A tyrosine on one of the target's strands, next to a helix rich in charged side chains, marks the site addressed here. The target is an AP2/ERF domain-containing protein from Bacteroidota, possibly just one domain of it, and the binder is a 116-residue nanobody.

Target sequence: MEKKGRPATKPPTLKEGFYLEVRSKGSSTGVKIRRDTKAEMEFAVRQYEKSKTVTYLGEVKAGRWVDGKNAGKKT

Starting nanobody: EVQLVESGGGLVQAGGSLRLFCAASGFTSNIYYIAWLRQAPGKRREWVALIGMFDSTKYADSVKDRFTISRDNAKNTVSLQMNSLKPEDTAIYFCARRLPGGNWLWGQGTQVTVSS

The two are predicted to dock like this:
């Protein structure tokens, strides 16, 4: 049976902020891009979507995804 | 298939108001920006207004303070409220989104005619 809690060695939660997945057209691989603010994330989306497929993953707050594609999940 | 359909165009006298609607179908959560553009006879298509993923807005100087873009997520629509219309606003109005790779997806457009 699984332990109740997580092992102490589990990696830290993601840094708070806004996250975007950026993928080359036709590629199955993408990278995560983080920004501090909504305005910076909007700018990043505008710039990256000129040549890339972008997916807004969400905002991370207190170890949780609060909106976006990952909404409701823990990091 | 993703489609954009404009509506609400028509004939209006100068100084009047008109509200345009852009209905989206087949869209997924990847549509972050919707723009309004217009094309008058004999002129290049010009950018009018933009609404972003967090409802931020931007306007061309020629329509600033007269036009308002807004989004209604419950109806899956974007609208353009056009006030204090001038004959120079006469054009076919298109809603559009940017596609991956830098191209644009357009609707068929709706005619706005402002008479003096």
């Amino acid at each position: 049976m699984e332990k109740k809690g997580r092992p102490a060695t589990k990696p830290p939660t993601l840094k708070e902020g806004f996250y975007l997945e950026v993928r080359s057209k036709g590629s199955s691989t993408g990278v995560k891009i983080r920004r501090d603010t909504k305005a910076e994330m909007e700018f990043a989306v505008r710039q990256y979507e000129k040549s890339k497929t972008v997916t807004y993953l969400g905002e991370v707050k207190a170890g949780r995804w609060v909106d976006g594609k990952n909404a409701g999940k823990k990091t | 298939e993703v489609q954009l359909v404009e509506s609400g165009g028509g004939l209006v006298q100068a100084g009047g108001s008109l509200r345009l609607f852009c209905a989206a179908s087949g869209f997924t959560s990847n549509i972050y920006y919707i723009a309004w553009l217009r094309q008058a006879p004999g002129k290049r298509r010009e950018w009018v207004a933009l609404i972003g993923m967090f409802d931020s807005t931007k306007y061309a100087d020629s329509v600033k303070d007269r036009f308002t873009i807004s989004r209604d997520n419950a109806k899956n629509t974007v609208s353009l409220q056009m006030n204090s219309l001038k004959p120079e606003d006469t054009a076919i109005y298109f809603c559009a989104r940017r596609l991956p790779g830098g191209n644009w997806l357009w609707g068929q457009g709706t005619q706005v005619t402002v008479s003096s």

Numbering is sequential along each chain and follows no antibody scheme. All structures and binding outcomes are computer predictions, with nothing measured.

At the start, the binder's Y32 in CDR1 lies against target V45, V54, T55 and Y56, while its Y33 faces the helix. From CDR2, M53 and F54 cover target M41, E42 and Y56, and S56 hydrogen-bonds to E42. Every replacement is made in the nanobody, and each variant is built on and compared with the reference, the best design up to that point.

## Variant 1: Y33D and F54Q

Benchmarked against the reference, the Y33D/F54Q variant ranks far lower for predicted binding. In the reference, Y33 contacts target V45 and R46 and hydrogen-bonds to the E42 backbone, while F54 rests on target K38, M41, E42 and Y56. The variant has no reliable placement. Trading two rings for smaller polar groups probably sacrifices buried surface.

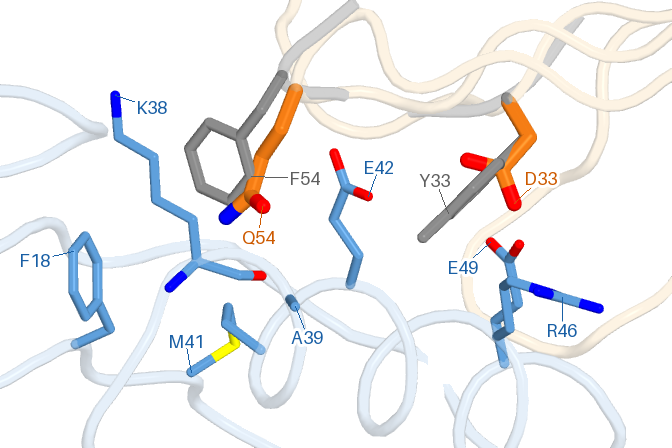
F54Q and Y33D laid onto the earlier pose near target K38, M41, E42 and R46, with old side chains gray, new ones orange and target residues blue. Here and below, any dashes link polar atoms that lie close in one sampled model; some don't hold up in repeat predictions, and the text doesn't count them.

## Variant 2: Y32Q and M53L

Introduce Y32Q and M53L and what you get is a predicted decline in binding. Y32 spans the target's helix and strand and hydrogen-bonds to the backbone of its Y56, while M53 contacts target M41, E42, V45 and Y56. No dependable pose emerges. Glutamine may be a poor substitute for the ring, but the two effects cannot be separated.

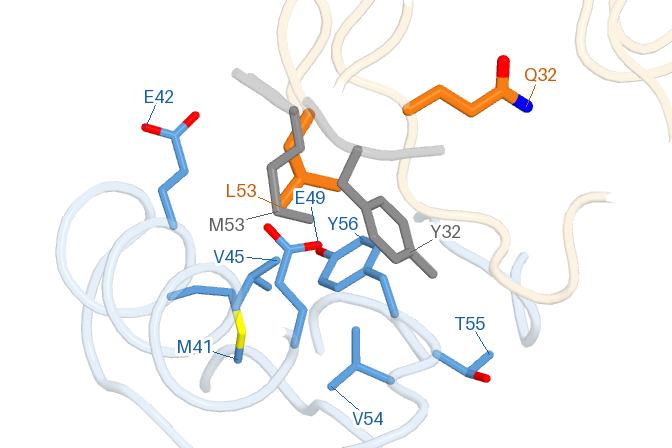
M53L and Y32Q with target M41, V45, V54 and Y56.

## Variant 3: M53Y and P100N

The M53Y/P100N variant's predicted affinity probably sinks far below the reference. P100 in CDR3 only grazes target E49, whereas M53 fits between the helix and target Y56. A rigid tyrosine might crowd that space, and removing proline might loosen CDR3, but the pose is too uncertain to tell.

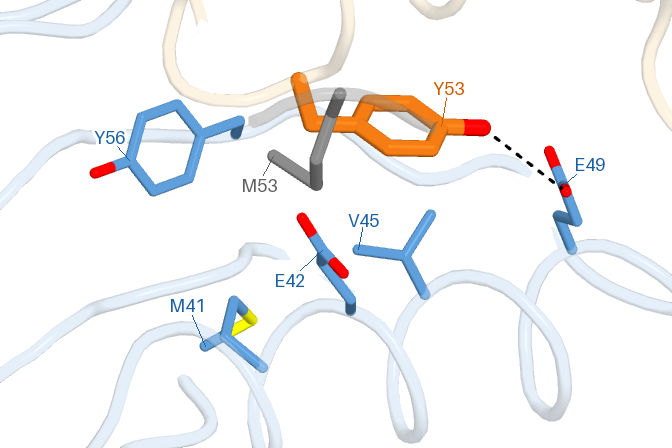
M53Y with target M41, E42, V45 and Y56.

## Variant 4: G52A and F54G

Set against the reference, G52A with F54G ranks far lower for computed binding. G52 in CDR2 has only a faint contact with target E42, and the variant cannot be placed with confidence. Alanine adds just a methyl group, while glycine at 54 removes the whole ring covering target M41 and Y56, which seems the likelier cost.

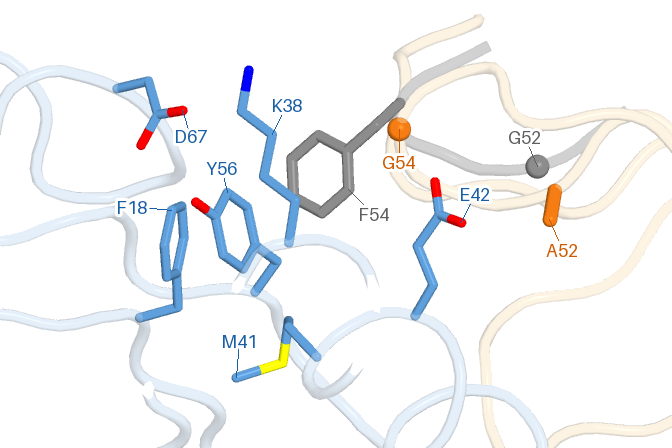
F54G and G52A laid onto the earlier pose beside target K38, M41, E42 and Y56.

## Variant 5: Y32L and F54L

Introduce Y32L and F54L and the prediction is a steep decline in binding. Both original rings lie against target Y56, and the variant finds no trustworthy pose. Leucine is hydrophobic but lacks a flat face and cannot make a side-chain hydrogen bond, so hydrophobicity alone appears insufficient at one or both positions.

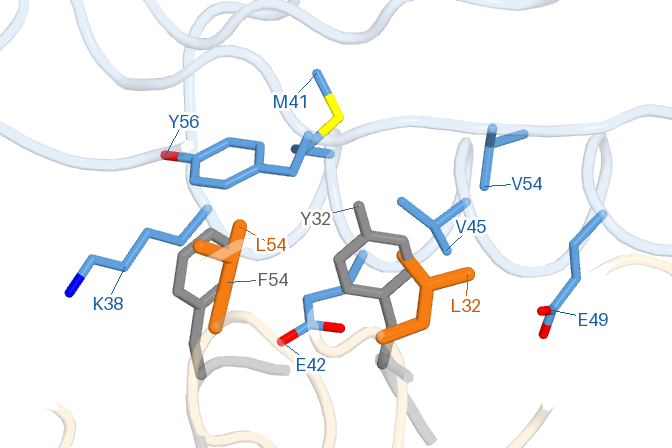
F54L and Y32L with target M41, V45, V54 and Y56.

## Variant 6: F54R and R98E

The F54R/R98E variant's modelled affinity probably falls far below the reference, and its placement is unresolved. Arginine at 54 would bring positive charge to the ring's place beside target K38 and M41. In CDR3, R98 brushes target E49, so glutamate there could turn attraction into repulsion.

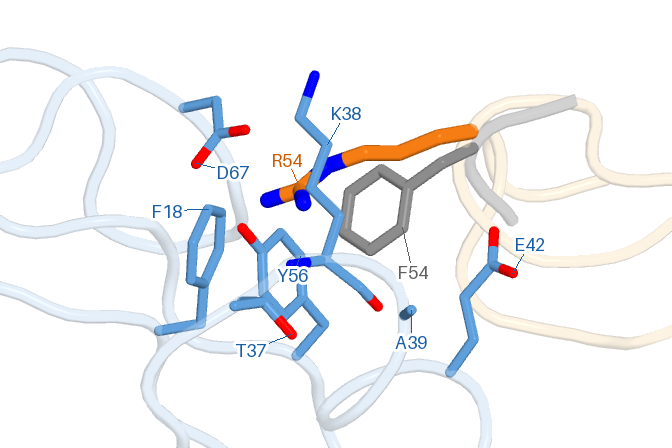
F54R laid onto the earlier pose near target F18, K38, E42 and Y56.

## Variant 7: F54L and D55T

Compared with the reference, F54L with D55T ranks far lower for predicted binding, again without a credible pose. D55 in CDR2 has no lasting target contact to lose. That points toward the loss of F54's ring from target M41 and Y56, although D55 could help shape the loop.

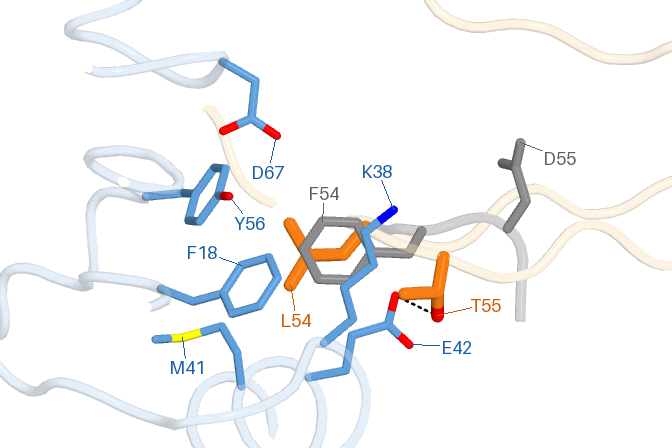
F54L and D55T with target K38, M41, E42 and Y56.

## Variant 8: Y32S and F54W

Introduce Y32S and F54W and expected binding declines. S32 keeps none of the tyrosine's contacts. W54 still covers target K38, M41 and Y56 and reaches F18, but leaves E42.

The pose shifts. Binder I31 meets target Y56, Y33 exchanges its hydrogen bond to the E42 backbone for another to the same residue, and S56 loses its bond to E42. The site seems able to house a larger ring, but these gains do not offset the losses.

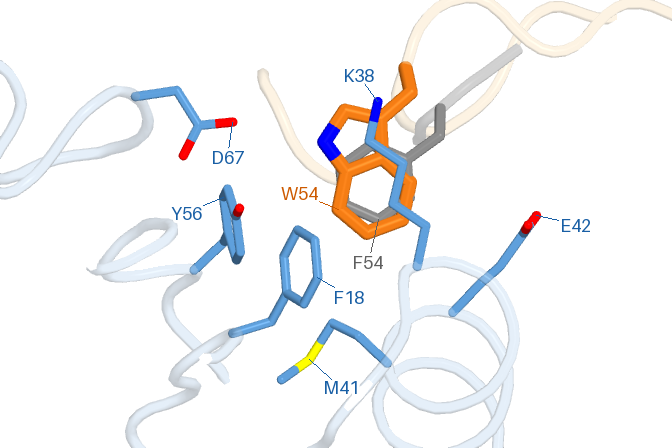
F54W with target F18, K38, M41 and Y56.

## Variant 9: N30T and L99A

The N30T/L99A variant's predicted affinity probably rises above the reference. In CDR1, T30 gives up the asparagine's faint contacts with target V54 and T55. In CDR3, A99 just reaches target E49, where leucine had no consistent contact. These small differences do not explain the gain. Both replacements carry forward into the new reference.

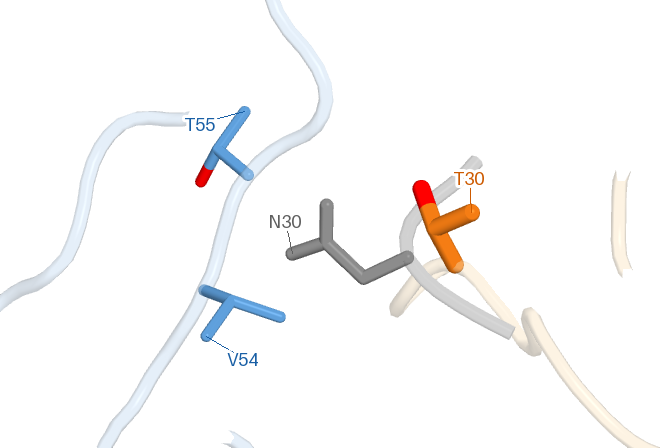
N30T beside target V54 and T55.

## Variant 10: T30N and G52T

Benchmarked against the reference, T30N with G52T ranks higher for predicted binding. The restored N30 lightly contacts target E49, V54 and T55. Where glycine only skimmed target E42, T52 presses against it and forms a hydrogen bond, although the backbone bond from binder F54 to E42 disappears.

A hydroxyl suits a carboxylate partner, making threonine a plausible contributor, though it is not tested alone. This becomes the reference, carrying G52T and L99A.

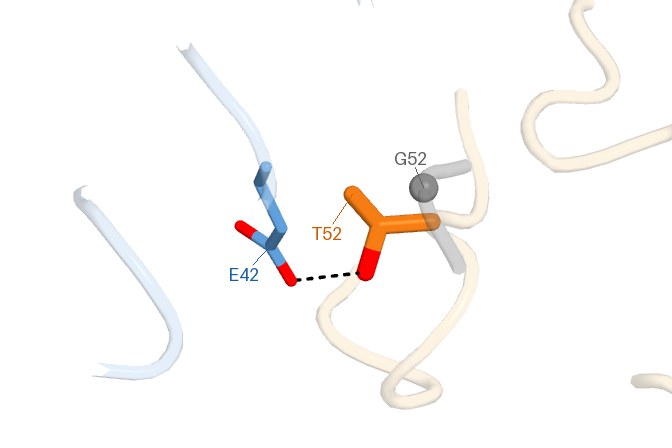
G52T beside target E42.

## Variant 11: S29F and Y33R

Introduce S29F and Y33R and what you get is a large predicted decline in binding. Position 29 in CDR1 makes no stable target contact with either side chain. R33 replaces the tyrosine's packing against target R46 with a close approach of like charges.

The pose moves, and although F54 regains its backbone bond to target E42, Y32 loses target V45, V54 and its hydrogen bond to Y56. That disruption may account for the drop, but either replacement could cause it.

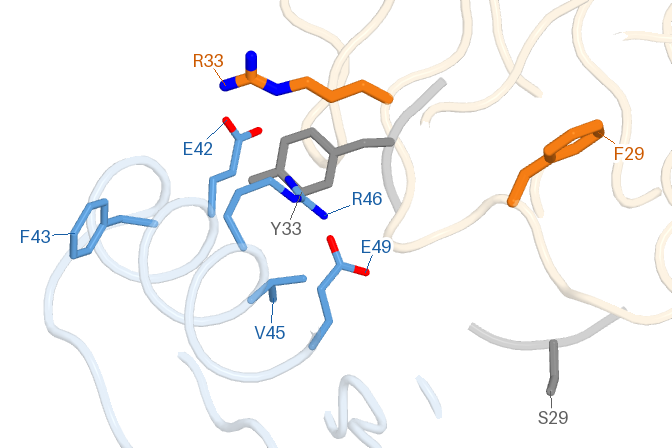
Y33R and S29F with target E42, V45, R46 and E49.

## Variant 12: Y32M and A99Y

The Y32M/A99Y variant's computed affinity probably sinks below the reference. M32 holds none of the tyrosine's contacts, and Y99, like alanine, only grazes target E49. Binder N30 and I31 pick up contacts with target Y56 and V45 respectively, while G102 in CDR3 loses a backbone hydrogen bond with target K50. The neighbors apparently compensate only in part.

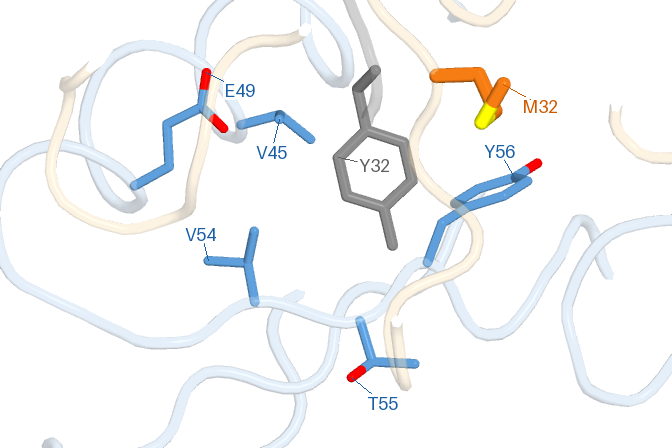
Y32M with target V45, V54, T55 and Y56.

## Variant 13: P100Y and G101R

Against the reference, P100Y with G101R ranks lower for predicted binding. Y100 brushes target K50 instead of E49, and R101 loses glycine's light contacts with both. The G102 bond to K50 also goes, as does the packing of T52 on target E42 and R98 on target E49. Proline and glycine may support a loop shape that larger side chains disturb.

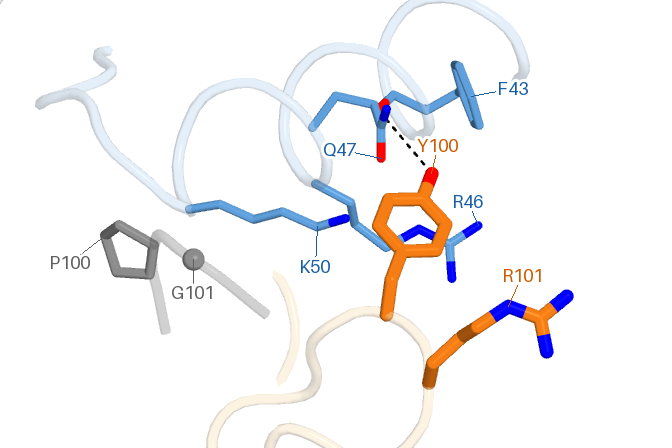
P100Y and G101R near target R46, Q47 and K50, with the old binder laid onto the new pose.

## Variant 14: Y33R and M53L

Introduce Y33R and M53L and the prediction is a large improvement in binding. Tyrosine contacted only target R46, but R33 lies along V45, R46 and E49 and forms a salt bridge with E49, despite the like charge of R46 nearby. L53 keeps target Y56 while releasing E42 and V45, and F54 recovers its backbone bond to E42.

Each replacement appeared earlier in a poorer variant, with a different partner and reference. Arginine seems to pay off when it can reach E49, and the shorter leucine may give it room, but neither can be credited alone. Both enter the new reference.

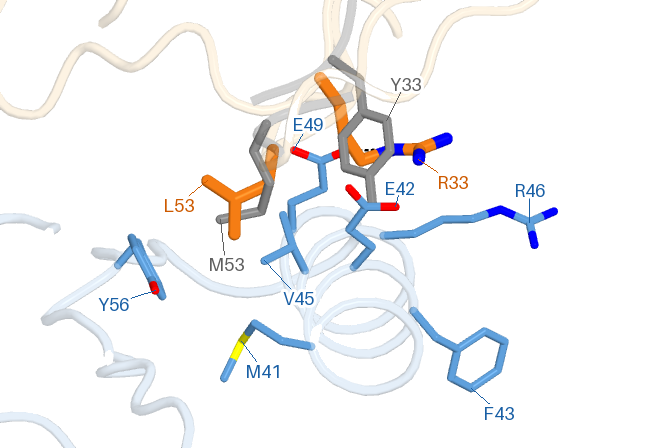
Y33R and M53L with target V45, R46, E49 and Y56.

## Variant 15: N30S and F54Y

The N30S/F54Y variant's predicted affinity probably drops far below the reference, with no reliable pose. N30 has only a marginal contact with target V54, whereas F54 now nestles among target F18, K38, M41, E42 and Y56. An added hydroxyl may be hard to accommodate there, though serine at 30 could also alter CDR1.

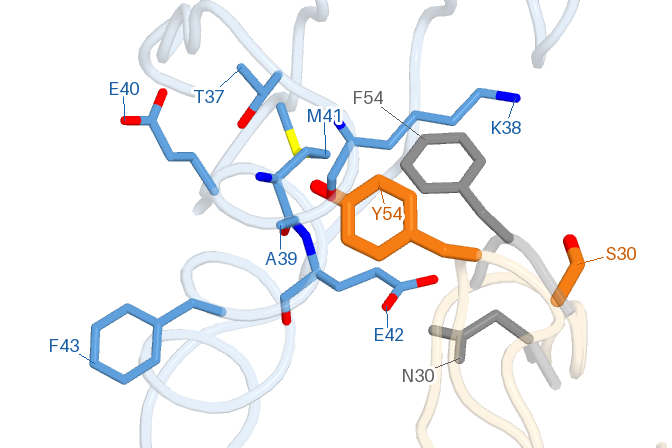
F54Y and N30S laid onto the earlier pose near target K38, M41 and E42.

## Variant 16: R98E and A99K

Benchmarked against the reference, R98E with A99K ranks far lower for modelled binding. R98 rests against target E49, but E98 only brushes K50. K99 loses alanine's light contacts with both, and the G102 bond to K50 breaks. Putting an acid near E49 plausibly pushes CDR3 out of position.

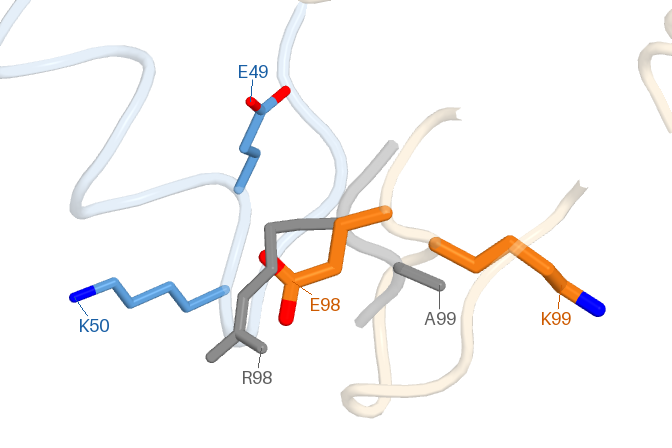
R98E and A99K beside target E49 and K50.

## Variant 17: P100V and G101E

Introduce P100V and G101E and predicted binding declines. V100 retains proline's contact with target K52 and adds a backbone hydrogen bond with S51. E101 forms a salt bridge with target K25 but loses glycine's backbone bond with K50, and binder R33 no longer packs against E49. The new bonds seem not to repay those losses.

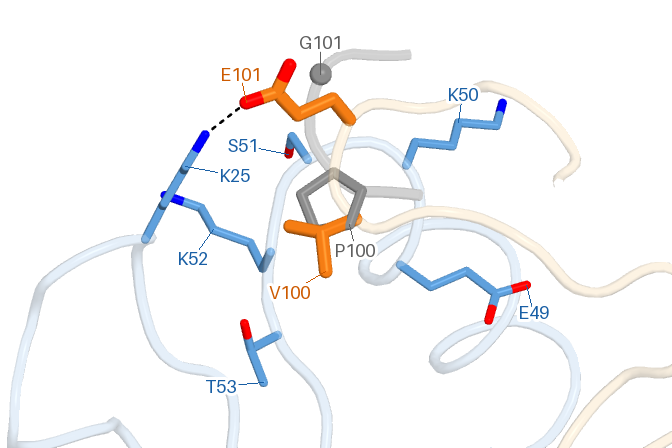
P100V and G101E with target K25, K50, S51 and K52.

## The resulting design

Variant 14 is the best overall. It carries Y33R, G52T, M53L and L99A, has a confidently modelled interface, and ranks far above the start for predicted binding.

Final sequence: EVQLVESGGGLVQAGGSLRLFCAASGFTSNIYRIAWLRQAPGKRREWVALITLFDSTKYADSVKDRFTISRDNAKNTVSLQMNSLKPEDTAIYFCARRAPGGNWLWGQGTQVTVSS

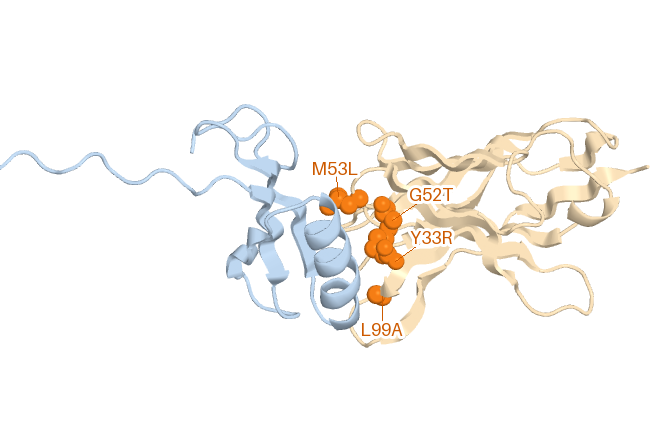
The whole final complex, with the target pale blue, the binder pale orange and side chains that differ from the start as orange spheres.

## What the target wants

Because replacements come in pairs, single-position preferences are inferences. The predictions favor two aromatic anchors on the binder: Y32, lying across target V45, V54 and T55 and hydrogen-bonding to the Y56 backbone, and F54, among target F18, K38, M41, E42 and Y56. Every variant replacing either does worse, even with another aromatic at 54.

Around these anchors, they favor partners for the helix's acids: a hydroxyl at binder position 52 for target E42, and arginines at 33 and 98 for target E49. R33 does well alongside L53, which rests on target Y56. In CDR3, they favor a small residue at 99, proline at 100 against target K52, and glycines at 101 and 102, whose backbones bond to target K50.

The changes to avoid, on these predictions, are an acid at binder position 33 or 98, bulky or charged side chains at 99 to 101, and any new contact gained at the expense of Y32 or F54.